# Editing a nanobody against UPF0235 protein CVU57_23685

The target is UPF0235 protein CVU57_23685 from unclassified Deltaproteobacteria.

Target sequence: MAGKDGDTYRIKITAPPVEGKANHALIDYLSGILEVPKGNVQIVSGESSRMKTLRIAGRSLKEIHERLDAAML

Starting nanobody, numbered sequentially: QVQLVESGGGLVQAGGSLRLSCAASGRTISTYMVGWFRQAPGKERDIVAAIKRRDGRTYYADSVKGRFTISRDNAKNTVYLQMNSLKPEDTAVYYCNAMRYDRRGFELDASWGQGTQVTVSS

Modelled complex:
Amino acid sequence: MAGKDGDTYRIKITAPPVEGKANHALIDYLSGILEVPKGNVQIVSGESSRMKTLRIAGRSLKEIHERLDAAML
Amino acid sequence: QVQLVESGGGLVQAGGSLRLSCAASGRTISTYMVGWFRQAPGKERDIVAAIKRRDGRTYYADSVKGRFTISRDNAKNTVYLQMNSLKPEDTAVYYCNAMRYDRRGFELDASWGQGTQVTVSS
């Protein structure tokens, strides 16, 4: 895993009946935490499933770790 | 994985109060950052309030500051949203979200509840 063009992160989401809005809210929330444009956080598999994979671009792996740790502490 | 069930929604007159509950099972809620989001018909789902995992620090959207309070009861594995001075524009389905990052596995564990309807009549 590495590189500027993105790494894949696995995210588990319990989806309510209105799925599109939940995914959008999560993407918006994560893009704010990571300080990247919304387009840099994308669901690349499992959009309609409880187990989704996101691709995050625009930050190094180290920066992503640091920002997620800080937000969740 | 954590399972979340919201409750406490209902119909209330403007100026009234409701307390929402987000009961967690499967995992300990205090290991998660928990947020309340809301979604009105035809609108996006927006954050309302959040409580951080470790120190319990809170965040509030400007539209609810001074009226809503998020809190956590670790013994009951539950997060609450106390909503006072309710306005018709607070009408929405309210969802709780729990998020935890596992740096070792490079995983986000994120879960939503099913939602609870809040309707504020004028």

All structures and binding effects described here were predicted, not measured.

## Tyr101Glu and Phe106Met

In the starting design, the first baseline, CDR3 residue Tyr101 hydrogen-bonded to the target's His65 and lay against Leu68 and Asp69. Phe106 contacted target Tyr9, Leu61, Ile64 and His65. The variant was predicted to bind more weakly and could not be placed reliably. Losing both rings, and putting a negative charge near Asp69, may explain this.

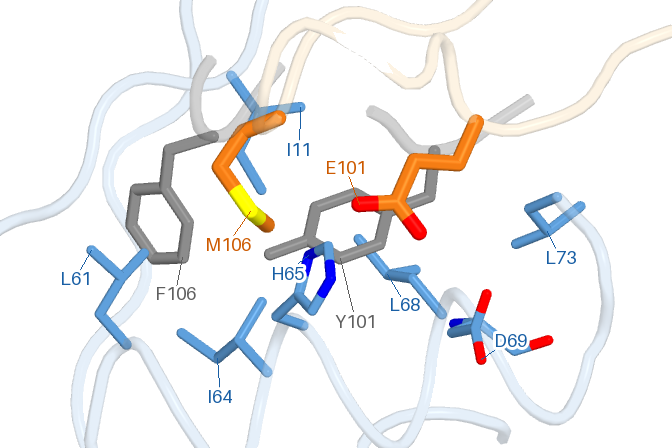
Tyr101Glu and Phe106Met near Leu61, His65 and Asp69, with old side chains gray, new ones orange and target residues blue. These views use one predicted model apiece and draw its polar contacts as dashes; a bond that most other predictions lack is treated as absent in the text.

## Met33Asp and Arg54Ser

Met33 in CDR1 rested on the target's Tyr29 and Met72, and Arg54 in CDR2 on its Leu73. Predicted binding weakened, and no dependable pose emerged. Aspartate probably suited those nonpolar neighbors poorly.

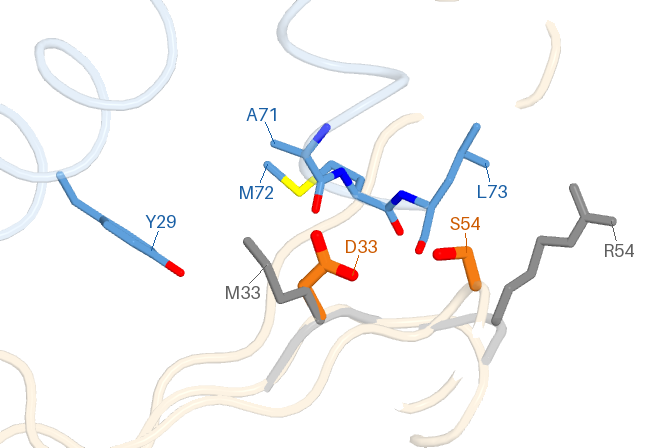
Met33Asp and Arg54Ser, overlaid on the baseline pose, near target Tyr29, Met72 and Leu73.

## Tyr101Ala and Arg103Ile

Tyr101 and Arg103, in CDR3, both touched the target's His65, and Arg103 formed a salt bridge with its Asp69. This variant was expected to bind more weakly, with its position uncertain. Neither new side chain could have supplied the original hydrogen bond or charge pairing.

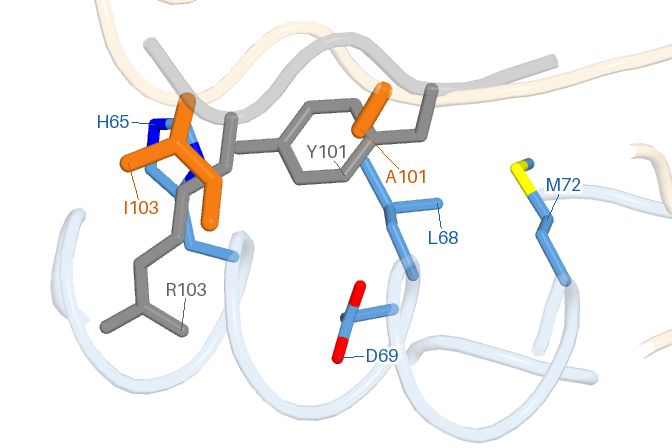
Tyr101Ala and Arg103Ile beside target His65, Leu68 and Asp69.

## Tyr101Asp and Leu108Tyr

Tyr101 lay on the target's His65 helix. Leu108 in CDR3 contacted target Ile11, Leu30 and Met72 and made a backbone hydrogen bond with Lys12. The prediction was weaker binding, without a trustworthy pose. Aspartate may have repelled Asp69, or tyrosine may have crowded the leucine's site.

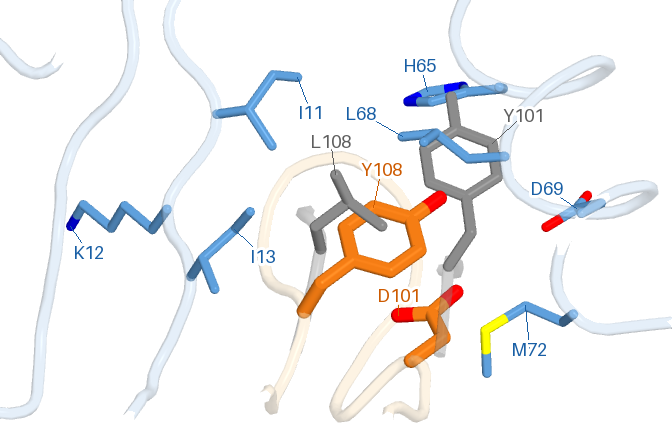
Tyr101Asp and Leu108Tyr near target Ile11, Lys12, His65 and Asp69.

## Met99Leu and Asp109Glu

In CDR3, Met99 touched the target's Leu26, Tyr29 and Met72, while Asp109 had no lasting partner. The variant was predicted to bind far more tightly and became the baseline. Leu99 kept Tyr29 and Met72, and Glu109 grazed target Thr14. Binder Arg53 gained a backbone hydrogen bond with Met72, which Tyr101 now also contacted. The interface may have settled better around Met72, though neither edit could be credited alone.

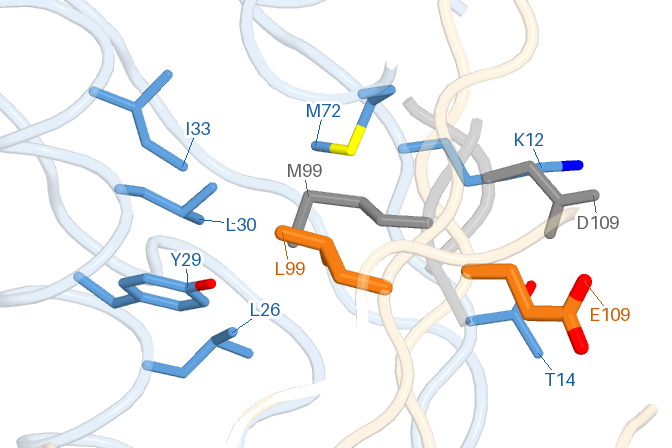
Met99Leu and Asp109Glu near target Thr14, Leu26, Tyr29 and Met72.

## Arg103Leu and Ala110Trp

Arg103 paired with the target's Asp69. Ala110 in CDR3 touched target Leu26 and hydrogen-bonded to Thr14, backbone to backbone. Modelled binding was far weaker, and the placement was unreliable. Leucine could not form the salt bridge, and tryptophan was probably too bulky for the alanine's space.

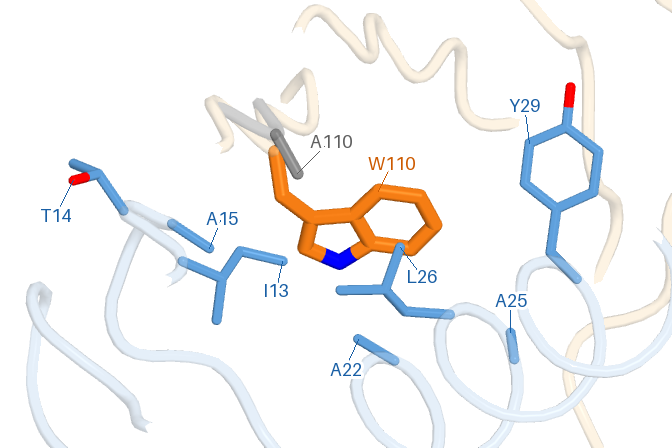
Ala110Trp, overlaid on the baseline pose, near target Thr14 and Leu26.

## Met33Phe and Asp55Phe

Met33 lay against the target's Tyr29 and Met72, and Asp55 in CDR2 shared a backbone hydrogen bond with its Leu73. The pair was predicted to weaken binding. Phe33 kept both partners and added target Ala71, but Phe55 only brushed Leu73. The lost hydrogen bond may have outweighed the extra packing.

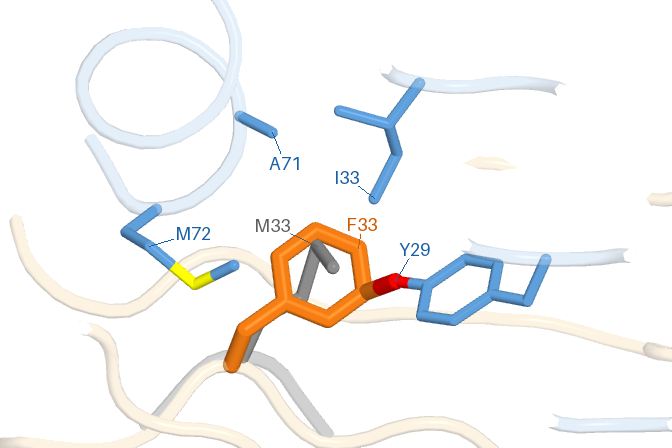
Met33Phe beside target Tyr29, Ala71 and Met72.

## Lys52Gly and Arg53Ile

In CDR2, Lys52 contacted the target's Ala71 and Leu73. Arg53 touched target Met72 and Leu73, with a backbone hydrogen bond to Met72. Tighter binding was predicted, and both edits entered the baseline. Gly52 made only faint contacts, while Ile53 retained the bond and packing with Met72. Shedding long, charged side chains may have suited this nonpolar end of the target.

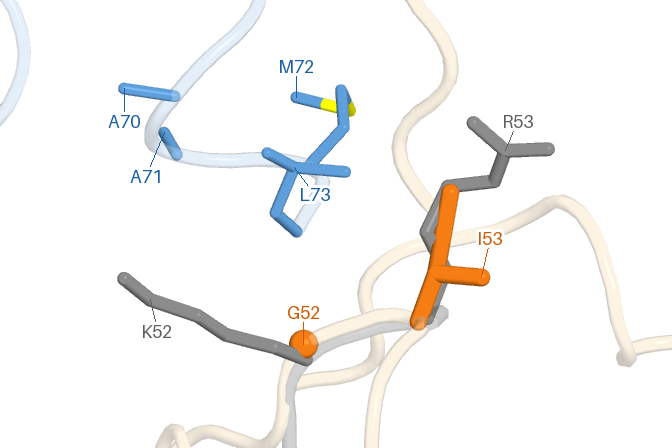
Lys52Gly and Arg53Ile near target Ala71, Met72 and Leu73.

## Ile53Arg and Ala110Thr

Ile53 sat against the target's Met72, and Ala110 against its Leu26. The variant was expected to bind far more weakly. Both positions kept their backbone hydrogen bonds, but Arg53 no longer packed against Met72, and Thr110 traded Leu26 for target Ile13 and Ala15. Framework Trp112 lost target Val18, suggesting that the larger threonine shifted the end of CDR3.

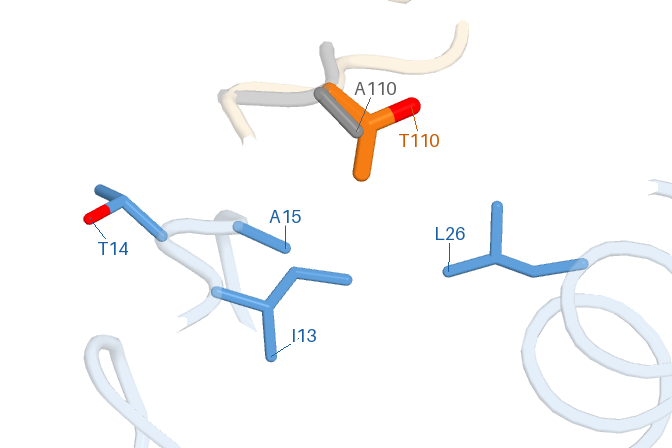
Ala110Thr among target Ile13, Thr14, Ala15 and Leu26.

## Tyr101Ala and Glu107Asp

Tyr101 now spanned the target's Ile11, His65, Leu68, Asp69 and Met72, whereas Glu107 in CDR3 only skimmed Ile11 and Lys12. Predicted binding became far weaker. Ala101 scarcely reached Leu68, and Asp107 grazed Lys12. Binder Arg103, Phe106 and Trp112 also lost contacts, so the tyrosine probably both filled space and steadied the loop.

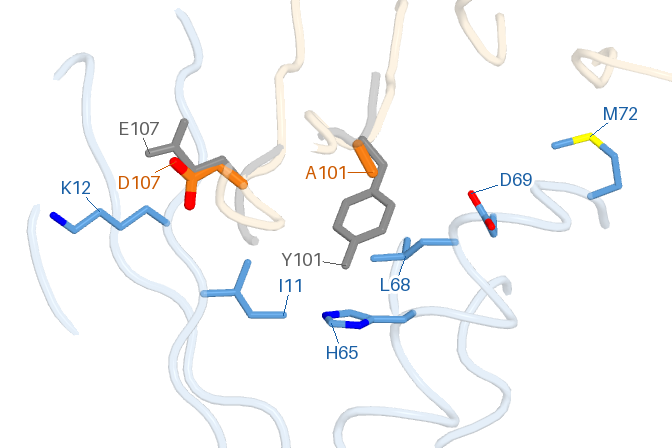
Tyr101Ala and Glu107Asp near target Lys12, His65 and Leu68.

## Ile53Val and Ser111Asp

Ile53 held the target's Met72 through backbone and side chain, and Ser111 in CDR3 lightly touched its Pro16. Far weaker binding was predicted, with no reliable pose. The earlier contacts did not explain so large an effect.

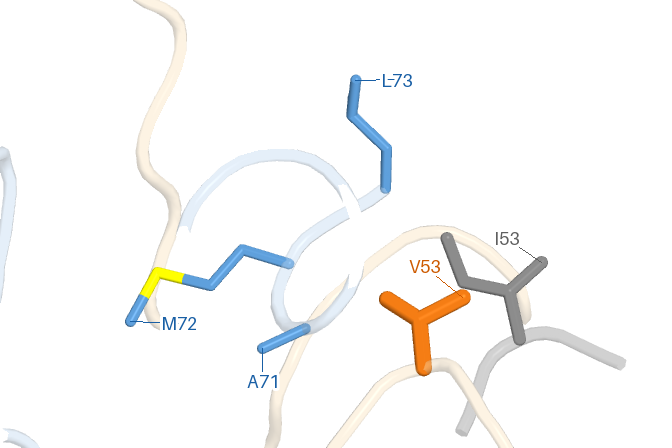
Ile53Val near target Ala71, Met72 and Leu73.

## Tyr101Thr and Glu107Arg

Tyr101 hydrogen-bonded to the target's His65, and Glu107 lay at the edge of its Lys12. The variant was modelled as binding far more weakly. Arg107 settled against Lys12 and binder Met33 gained target Ile33, but Thr101 only brushed Asp69 and Met72. Binder Arg103 lost its salt bridge, and Phe106 lost target Tyr9. Threonine's hydroxyl apparently could not replace the ring's reach.

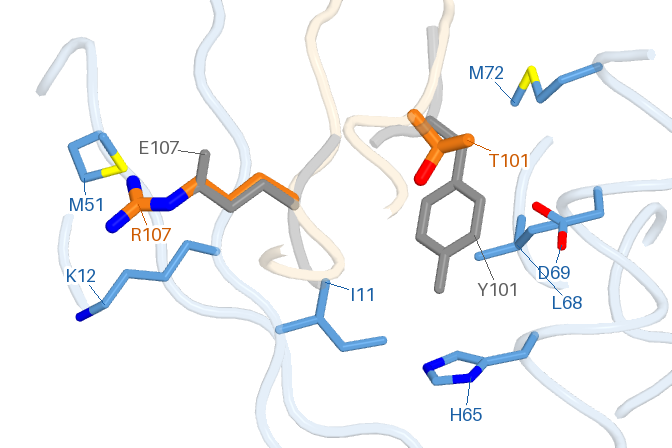
Tyr101Thr and Glu107Arg near target Lys12, His65, Asp69 and Met72.

## Arg103Phe and Leu108Val

Arg103 formed the salt bridge to target Asp69. Leu108 contacted the target's Ile11, Ile13 and Leu30, with backbone hydrogen bonds to Lys12 and Thr14. The prediction was far weaker binding and an uncertain placement. The missing charge, valine's shorter reach, or both could have been responsible.

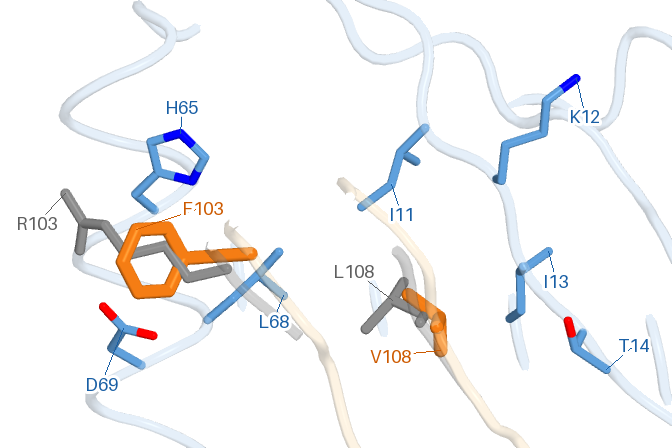
Arg103Phe and Leu108Val, overlaid on the baseline pose, near target Ile11, Ile13 and Asp69.

## Gly52Ala and Phe106Ile

Gly52 skimmed the target's last residues, while Phe106 lay among target Tyr9, Arg10, Ile11, Leu61, Ile64 and His65. Binding was expected to be far weaker. Ile106 retained only His65, suggesting that hydrophobicity without the ring's shape was insufficient. Ala52 grazed Ala71 and may have displaced binder Ile53, which lost its hold on target Met72.

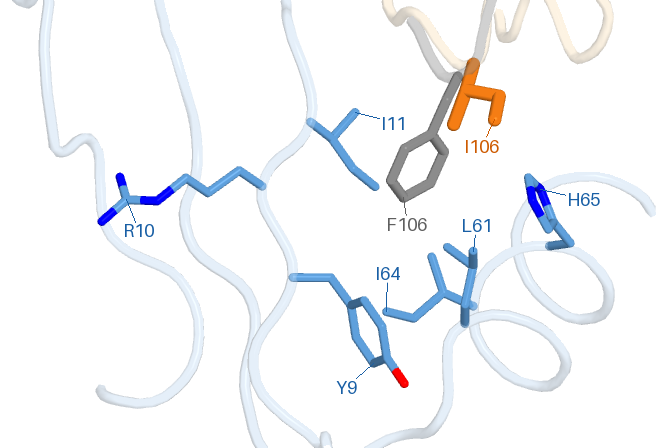
Phe106Ile among target Tyr9, Ile11, Leu61, Ile64 and His65.

## Ile53Arg and Leu99Ile

Ile53 and Leu99 both contacted the target's Met72, and Leu99 also touched its Tyr29. The variant was predicted to bind far more weakly. Yet Arg53 added a hydrogen bond to Met72, and Ile99 added target Leu26. Farther away, framework Gln39 and Glu44 lost target Lys21, and Phe106 lost Tyr9. The binder may have shifted, paying for local gains with distant losses.

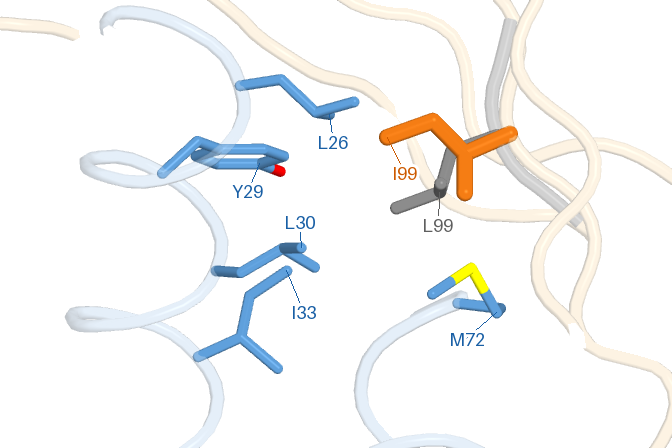
Leu99Ile near target Leu26, Tyr29 and Met72.

## Phe106His and Ala110Ser

Phe106 bridged the target's Tyr9 strand and His65 helix, and Ala110 touched its Leu26. Weaker binding was predicted. His106 gained a backbone hydrogen bond with target Lys12 but packed only against Leu61 and His65. Ser110 kept the bond to Thr14 while exchanging Leu26 for Ile13. The smaller, more polar ring probably filled its site less well.

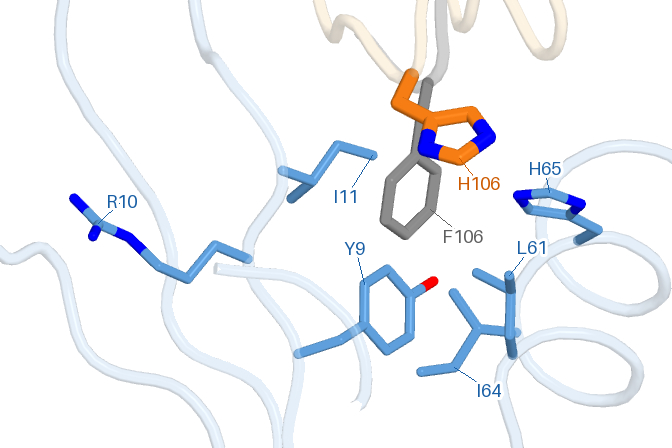
Phe106His among target Tyr9, Ile11, Leu61 and His65.

## Arg54Asn and Gly105Arg

Arg54 lay against the target's Leu73 and shared a backbone hydrogen bond with it, while Gly105 in CDR3 had no stable partner. The variant was predicted to bind more tightly, and both edits were kept. Neither new residue made a persistent contact, and binder Trp112 lost target Val18, so the contacts left the gain unexplained.

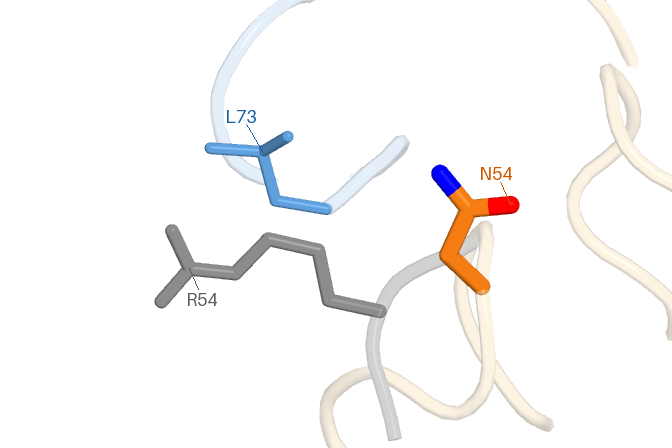
Arg54Asn beside target Leu73.

## The final design and what the target favors

The best design combined Lys52Gly, Arg53Ile, Arg54Asn, Met99Leu, Gly105Arg and Asp109Glu. It was predicted to bind far more tightly than the start, with a confidently modelled interface.

Final sequence: QVQLVESGGGLVQAGGSLRLSCAASGRTISTYMVGWFRQAPGKERDIVAAIGINDGRTYYADSVKGRFTISRDNAKNTVYLQMNSLKPEDTAVYYCNALRYDRRRFELEASWGQGTQVTVSS

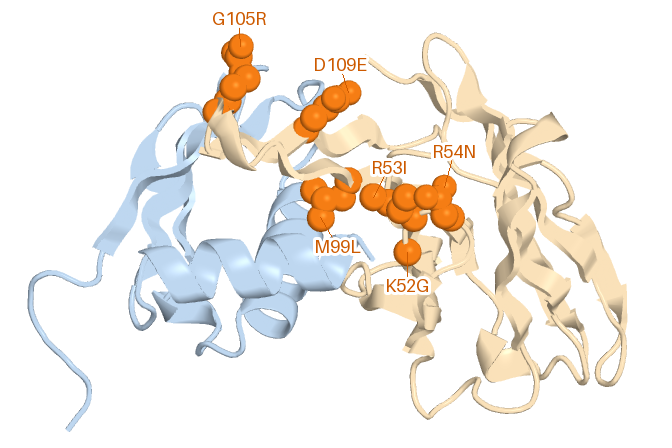
The final complex, with the target pale blue, the binder pale orange and side chains changed from the start as orange spheres.

Because edits came in pairs, preferences at single positions remained inferences. In CDR3, the predictions favored large aromatic residues, Tyr101 and Phe106, against the target's His65 helix and neighboring strand, with positively charged Arg103 facing its Asp69. They also favored aliphatic Leu108 and small Ala110, whose backbones paired with the target's Lys12 and Thr14.

Around target Tyr29 and Met72, the favored binder residues were nonpolar Met33, Ile53 and Leu99, with glycine at 52. The unedited framework completed the interface: Phe37, Ile47 and Trp112 lay along the target's Ala22 to Tyr29 helix, while Glu44 and Arg45 formed salt bridges with its Lys21 and Glu19.

The predictions argued against shrinking either aromatic residue, placing an acid at 33 or 101, removing the charge at 103, resizing 108 or enlarging 110. They favored keeping these contacts together over adding local ones at their expense.